Interviewer: What surface does this nanobody cover on its target, a bacterial DUF2442 domain-containing protein?

The target is: MPISAIARDPTAVEVTVTDDRLVVVLADGREIAAPLVWFPRLIEASAEARGNWRLIGRGQGIHWPDIDEDVSVASLLKAS

The starting binder is: QVQLQESGGGLVQAGGSLRLSCAASGRISSDYVFGWFRQAPGTEREFVAAIILRTGTTYYADSVKGRFTISIDKAKNTVYLQMNSLKPEDTAVYYCAAKDAYDSDLDDIYWGQGTQVTVSS

The predicted pose of the binder on its target:
Amino acid sequence: MPISAIARDPTAVEVTVTDDRLVVVLADGREIAAPLVWFPRLIEASAEARGNWRLIGRGQGIHWPDIDEDVSVASLLKAS
Amino acid sequence: QVQLQESGGGLVQAGGSLRLSCAASGRISSDYVFGWFRQAPGTEREFVAAIILRTGTTYYADSVKGRFTISIDKAKNTVYLQMNSLKPEDTAVYYCAAKDAYDSDLDDIYWGQGTQVTVSS
Repeated sequence: MPISAIARDPTAVEVTVTDDRLVVVLADGREIAAPLVWFPRLIEASAEARGNWRLIGRGQGIHWPDIDEDVSVASLLKAS
Repeated sequence: QVQLQESGGGLVQAGGSLRLSCAASGRISSDYVFGWFRQAPGTEREFVAAIILRTGTTYYADSVKGRFTISIDKAKNTVYLQMNSLKPEDTAVYYCAAKDAYDSDLDDIYWGQGTQVTVSS
């Protein structure tokens, strides 16, 4: 089965935590989201902590240092 | 690694009750969140209820609050969804799902096969 060698490695460029979803915009233009219930540390976090995220792995992952939470883009794609 | 099997679905008249079961097998840690989701034809899968195993804390979609109750029997590794005061709009395939919410290294949401709930008027 041929799999394109250039099939993307989608990377996060923007992250938003809403009241009920974690929303991530990817460099290839997609917007993906997951129910926030999968991330109890994010549910319980303050608005400041939720907004204090940084990209890791060149955008393959997202880290929230205030709550020690990591989320991979791959896991969000599987969840969405 | 984790396998989930739903049961308890069926046909019920509006106003009636059903209890869904989700039997989990495999490695389950105290960090797991279990949830129920549902999907009607032509719609996106929507969140229904969730329970955090470690704390017992529960969450509900607004559309089911006061009517549905999620619970867990840890000895049987089984999560339940008690559905009361059922309405035709509750008709859907109900899916059990589980995730280790405090281990974010992998994309490890596990899904059951689904059980049909049909509420007739």

Designer: Numbering each chain sequentially, it covers a largely hydrophobic patch around the target's helical residues Val37, Trp38 and Pro40, and reaches Lys78 on another helix. All structures and outcomes here are computed predictions, not assay measurements.

Interviewer: What happens with Val33 to Leu in the binder's CDR1 and Ile52 to Phe in CDR2?

Designer: The predicted effect is neutral, so neither is kept. Leu33 still meets target Trp38 but trades Pro40 for Val37. Position 52 also loses target Pro40, and binder Ala50 loses target Val37.

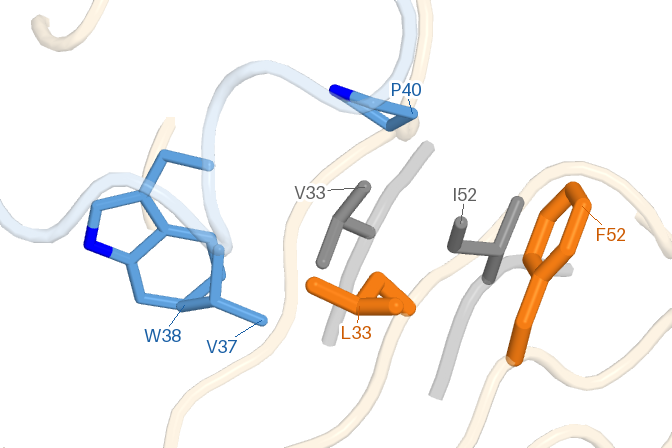
Val33 to Leu and Ile52 to Phe beside target Val37, Trp38 and Pro40, with old side chains gray, new ones orange and target residues blue. Here and below, any dashes link polar atoms that lie close in one sampled model; the description keeps to bonds found in a majority of the models.

Interviewer: And Ile52 to Leu alone?

Designer: The prediction is essentially unchanged, and Ile52 stays. Both side chains, alike in size and hydrophobicity, rest against target Pro40.

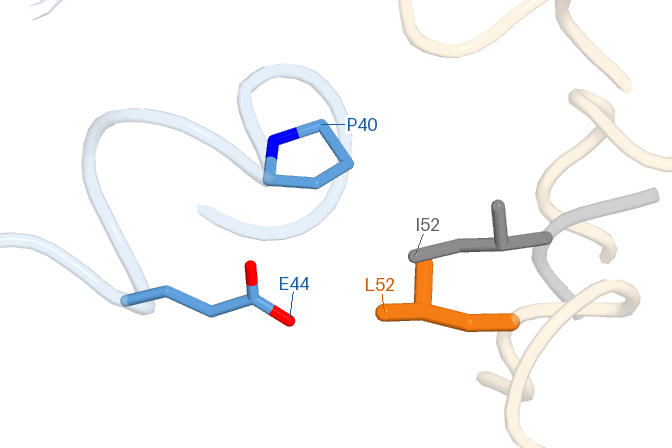
Ile52 to Leu, with target Pro40 and Glu44.

Interviewer: What about Gly35 to Trp in CDR1 with Asp107 to Leu in CDR3?

Designer: The predicted effect is strongly negative. Gly35 has no steady target contact, Asp107 lies against target Lys78, and the mutant cannot be placed reliably. Tryptophan may crowd its neighbours, or losing a negative charge near that lysine may hurt.

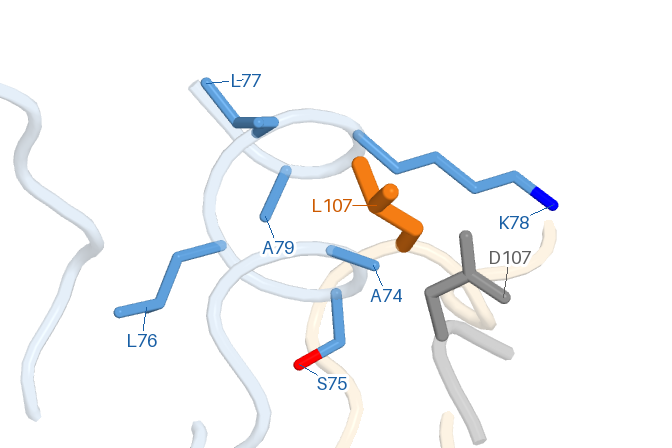
Asp107 to Leu, overlaid on the earlier design's pose, with target Ala74 through Ala79.

Interviewer: How do Lys99 to Tyr, Ser104 to Asp and Ile109 to Val fare in CDR3?

Designer: Their predicted effect is negative, leaving the binding arrangement uncertain. Lys99 and Ile109 both press on target Trp38, so that packing may suffer. Ser104 grazes target Glu69 and Asp70, which could repel an aspartate.

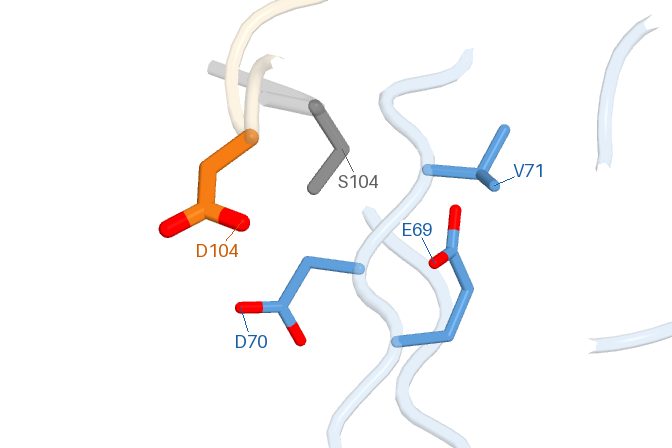
Ser104 to Asp near target Glu69, Asp70 and Val71.

Interviewer: What does Ile109 to Gly do by itself?

Designer: It has a negative predicted effect, and no dependable complex emerges. Glycine removes the side chain that touches target Trp38 and makes the backbone more flexible. Either could explain the loss.

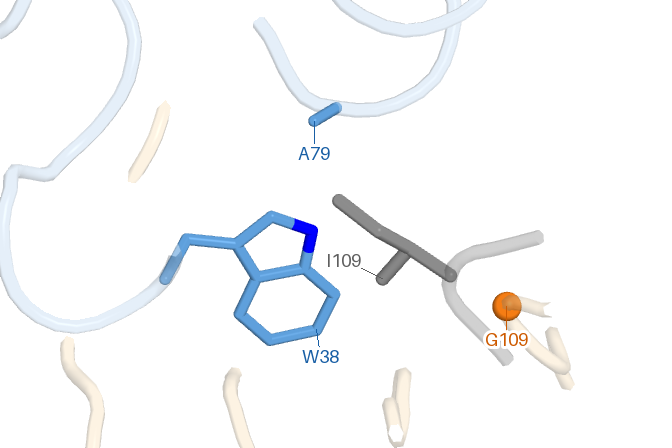
Ile109 to Gly, with target Trp38 and Ala79.

Interviewer: Suppose a mutant combines Val33 to Met, Lys99 to Gln and Asp107 to Glu?

Designer: The prediction is sharply negative, with no trustworthy placement. Val33 and Lys99 both contact target Trp38, so replacing them together may disturb its surroundings. Position 107, originally against target Lys78, keeps its charge. No single change can be blamed.

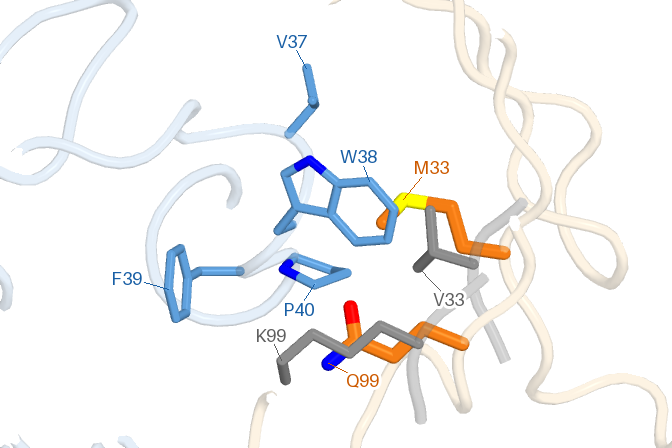
Val33 to Met and Lys99 to Gln beside target Val37 through Pro40.

Interviewer: And Asp100 to Leu in CDR3?

Designer: The predicted effect is positive, making this the best design so far. Neither side chain steadily touches the target, so the benefit is probably indirect, perhaps through loop shape. Binder Tyr102 gains a backbone hydrogen bond to target Arg41, while binder Ala101 and Asp107 lose their packing against target Pro40 and Lys78, respectively.

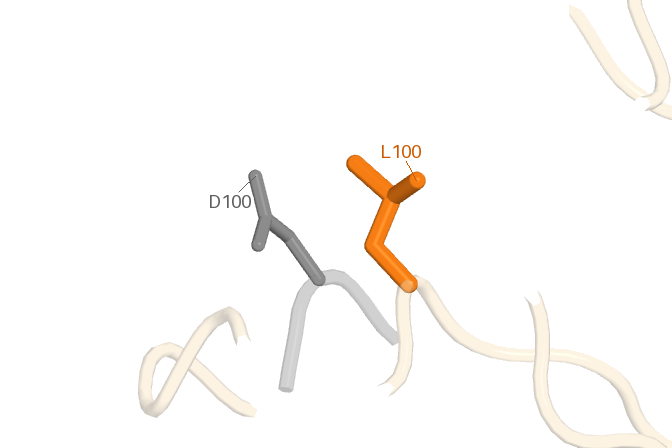
Asp100 to Leu, with no target residue close enough to draw.

Interviewer: With Leu100 carried forward, what does Ala101 to Phe do next door?

Designer: Its predicted effect is strongly negative. The alanine only brushes target Trp38 and Pro40, and with phenylalanine the binder has no clear placement. A light contact need not mean spare room, and the ring may simply be too large.

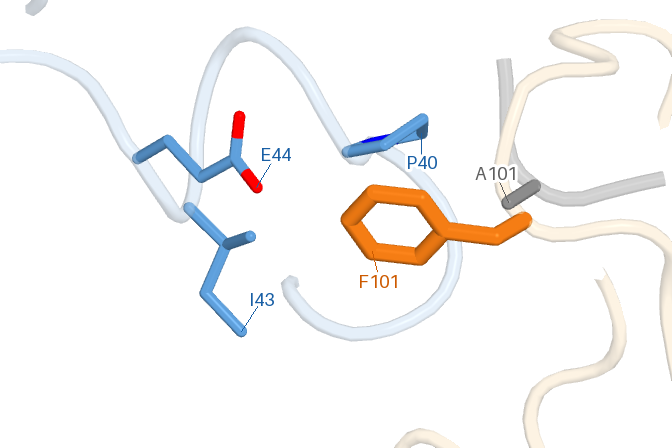
Ala101 to Phe near target Pro40, Ile43 and Glu44.

Interviewer: What about Ala50 to Pro and Ile52 to Arg in CDR2, plus Asp107 to Ile?

Designer: Together they are heavily negative in the prediction, and the interface is unresolved. Proline may distort the backbone beside target Val37, and arginine puts a charge at a nonpolar contact with target Pro40. Isoleucine cannot form the salt bridge that Asp107 now makes with target Lys78.

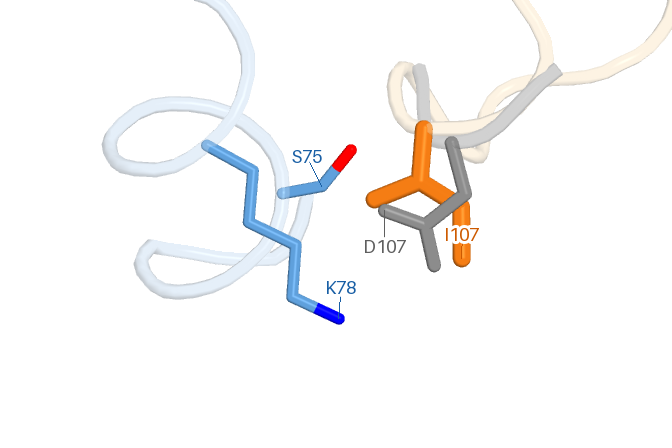
Asp107 to Ile, overlaid on the earlier design's pose, with target Ser75 and Lys78.

Interviewer: How does a mutant with Ala50 to Leu, Leu106 to Phe and Asp107 to Asn compare?

Designer: A large negative effect is predicted, without a reliable structure for the complex. Ala50 meets target Val37, while Leu106 in CDR3 nestles among target Phe39, Ser75, Leu76 and Ala79. Larger residues may overfill these spaces, and asparagine lacks the charge for the salt bridge.

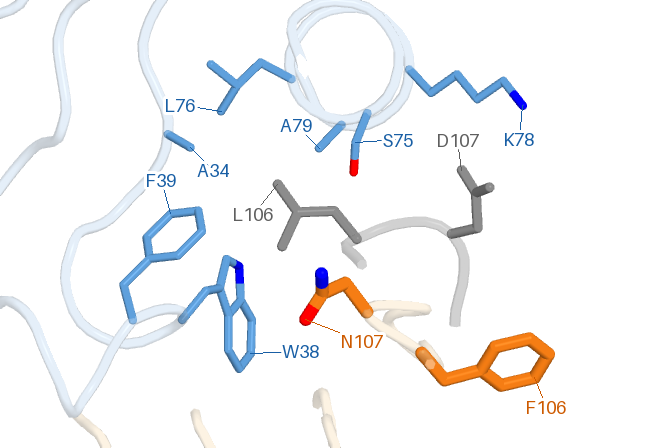
Leu106 to Phe and Asp107 to Asn, overlaid on the earlier design's pose, with target residues including Phe39, Ser75 and Lys78.

Interviewer: And Tyr59 to Met in CDR2, with Lys99 to Trp and Ala101 to Met?

Designer: The predicted effect is very negative, and the new contacts are uncertain. Tyr59 covers target Val37 and Ile43, while Lys99 lies along target Trp38 and hydrogen bonds to its backbone. Disturbing either could matter, as could extra bulk at binder position 101.

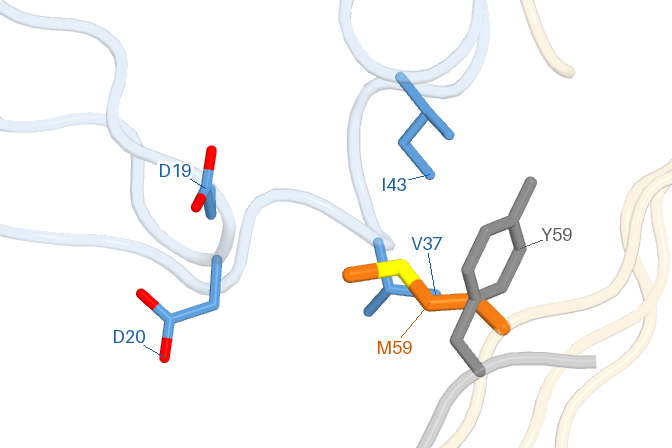
Tyr59 to Met, with target Asp19, Asp20, Val37 and Ile43.

Interviewer: What follows from Ala97 to Leu, Asp105 to Leu and Leu106 to Phe, all in CDR3?

Designer: This mutant's predicted effect is strongly negative, with no convincing fit. Ala97 touches target Trp38, and Asp105 skims target Ser75. Crowding is plausible: both mutants containing Phe106 fare poorly, though neither isolates it.

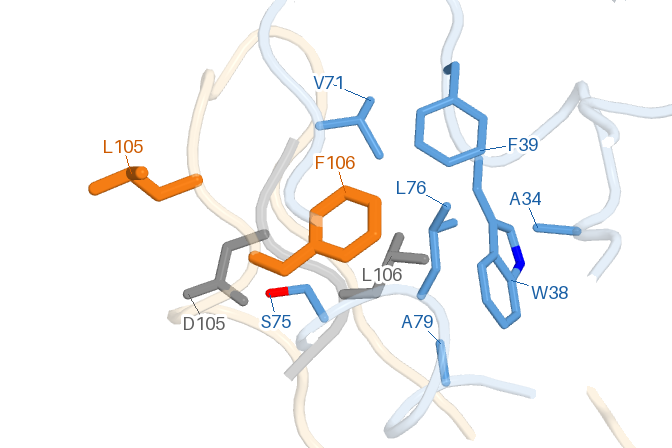
Leu106 to Phe and Asp105 to Leu, with target residues including Trp38, Phe39 and Ser75.

Interviewer: What about Ser29 to Thr in CDR1?

Designer: No appreciable effect is predicted, so Ser29 stays. Neither residue makes a lasting contact with the target.

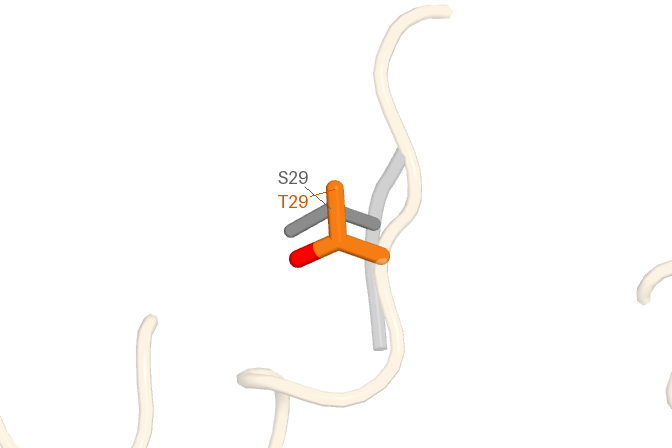
Ser29 to Thr, with no target residue near enough to show.

Interviewer: And Tyr102 to Lys, Asp105 to Gln and Ile109 to Gln in CDR3?

Designer: The predicted effect is negative. Lys102 loses the tyrosine's packing on target Pro40 and Arg41, along with the backbone hydrogen bond. Gln105 hydrogen bonds to target Ser72 and rests on Ser75, Gln109 still meets target Trp38, and binder Ala101 regains target Pro40. Those contacts apparently cannot offset losing the ring or making position 109 polar.

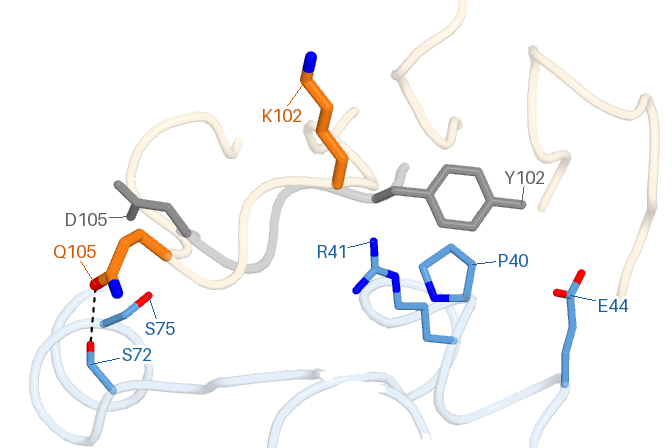
Asp105 to Gln and Tyr102 to Lys, with target Pro40, Arg41, Glu44, Ser72 and Ser75.

Interviewer: How does Asp105 to Asn do alone?

Designer: It is neutral in the prediction and is not adopted here. Both residues only graze target Ser75, suggesting that the charge matters little in this setting.

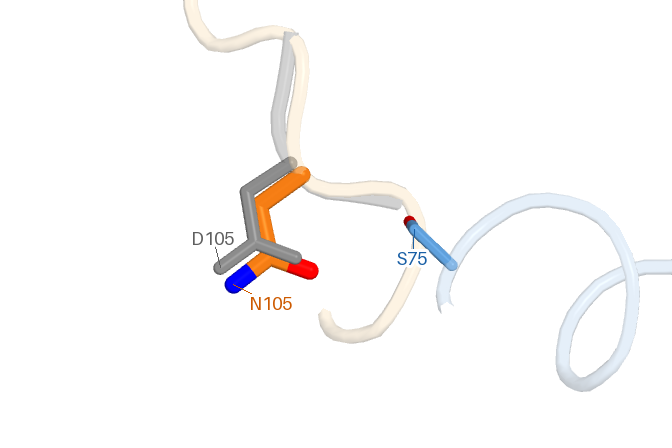
Asp105 to Asn beside target Ser75.

Interviewer: What happens with Val33 to Leu and Asp107 to Glu?

Designer: The predicted effect is strongly positive, and this becomes the best design so far. Leu33 keeps the contact with target Trp38, while Glu107 retains the salt bridge to target Lys78 and adds packing, perhaps through its longer reach. Binder Tyr59 gains a hydrogen bond to target Glu44, and framework Trp111 meets target Trp38. Binder Ala50 loses packing on target Val37, as does binder Leu106 on target Ser75 and Leu76.

The interface seems to resettle, but neither change is isolated. Each appears earlier without an overall gain, so context probably matters.

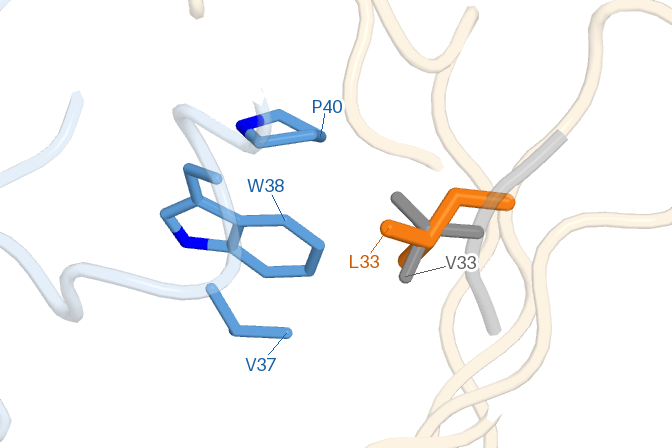
Val33 to Leu, with target Val37, Trp38 and Pro40.

Interviewer: On that design, what about Ala50 to Gly, Leu106 to Ile and Ile109 to Tyr?

Designer: The prediction is sharply negative, with no well-defined complex. Ala50 now only brushes target Val37, but Leu106 fits against target Trp38, Phe39 and Ala79, and Ile109 also touches that tryptophan. Different branching at 106 or a ring at 109 may spoil the fit.

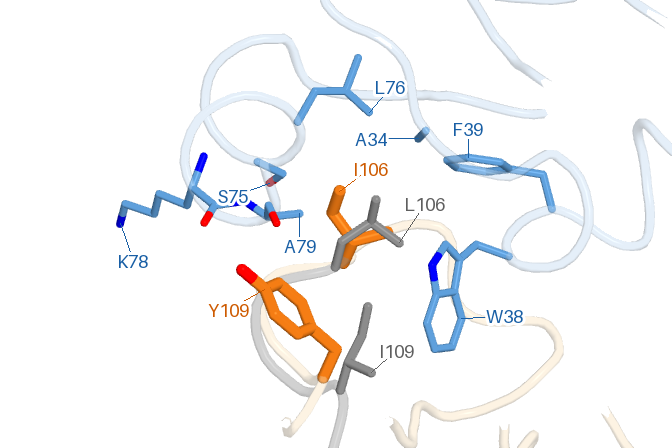
Leu106 to Ile and Ile109 to Tyr, with target residues including Trp38, Phe39 and Ala79.

Interviewer: And Tyr32 to Phe in CDR1 with Thr55 to Ser in CDR2?

Designer: Their predicted effect is negligible, and neither is kept. Both are conservative changes at positions without steady target contact before or after.

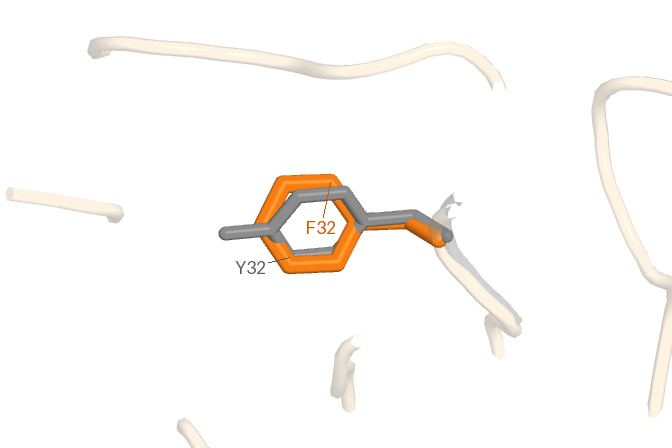
Tyr32 to Phe, with no target residue close enough to draw.

Interviewer: What about Leu53 to Ser in CDR2, with Asp105 to Asn and Asp108 to Asn in CDR3?

Designer: A positive effect is predicted, and all three are kept. Asn105 hydrogen bonds to target Ser75, which the aspartate only skims, while positions 53 and 108 still make no steady contact. Binder Tyr59 gains packing on target Val37, and binder Ser104 on target Phe39, though binder Tyr102 loses its backbone bond to target Arg41. Asn105 alone is neutral on an earlier design, so the credit cannot simply go to it.

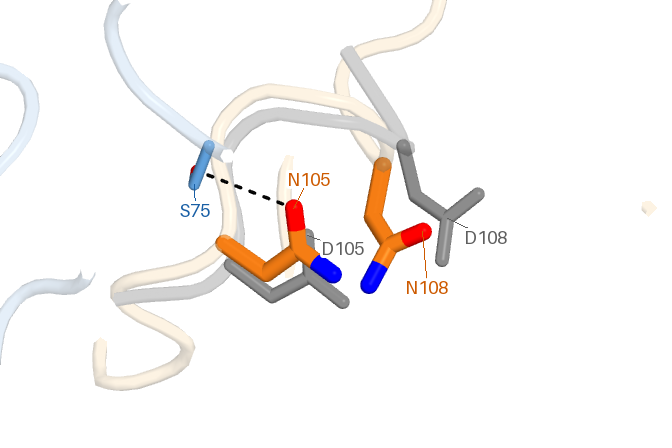
Asp105 to Asn and Asp108 to Asn, with target Ser75.

Interviewer: Which design is best overall?

Designer: That mutant, whose predicted binding is far better than the starting design's. It carries Val33 to Leu, Leu53 to Ser, Asp100 to Leu, Asp105 to Asn, Asp107 to Glu and Asp108 to Asn.

Its sequence is: QVQLQESGGGLVQAGGSLRLSCAASGRISSDYLFGWFRQAPGTEREFVAAIISRTGTTYYADSVKGRFTISIDKAKNTVYLQMNSLKPEDTAVYYCAAKLAYDSNLENIYWGQGTQVTVSS

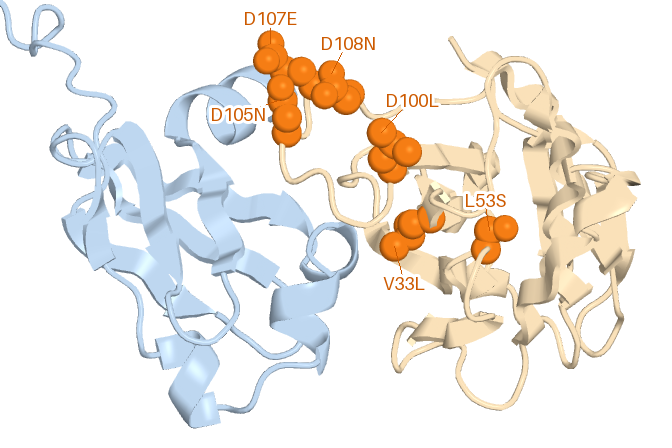
The whole final complex, with the target pale blue, the binder pale orange and side chains that differ from the start as orange spheres.

Interviewer: So what does this target want from a binder?

Designer: The predictions favor a close, mostly nonpolar enclosure for target Trp38. In the confidently modelled final interface, the binder supplies Leu33, Phe37, Ala97, Leu106, Ile109 and Trp111, plus Lys99, which also hydrogen bonds to that tryptophan's backbone. Alongside, aromatic and aliphatic side chains at binder Phe47, Ile52, Tyr59 and Tyr102 cover target Val37, Pro40, Arg41 and Ile43.

Around that core, they favor matched polar groups: binder Glu107 with target Lys78, binder Tyr59 with target Glu44, binder Asn105 with target Ser75, and binder Ser104 with the backbone of target Asp70. Leucine is preferred to aspartate at binder position 100, even without direct contact.

The clearest binder changes to avoid are phenylalanine at 101 and glycine at 109. Less certainly, because the evidence comes from combined changes, the predictions also argue against enlarging the small residues at 35, 50 and 97, replacing Lys99, Tyr102 or Leu106, and removing the negative charge at 107.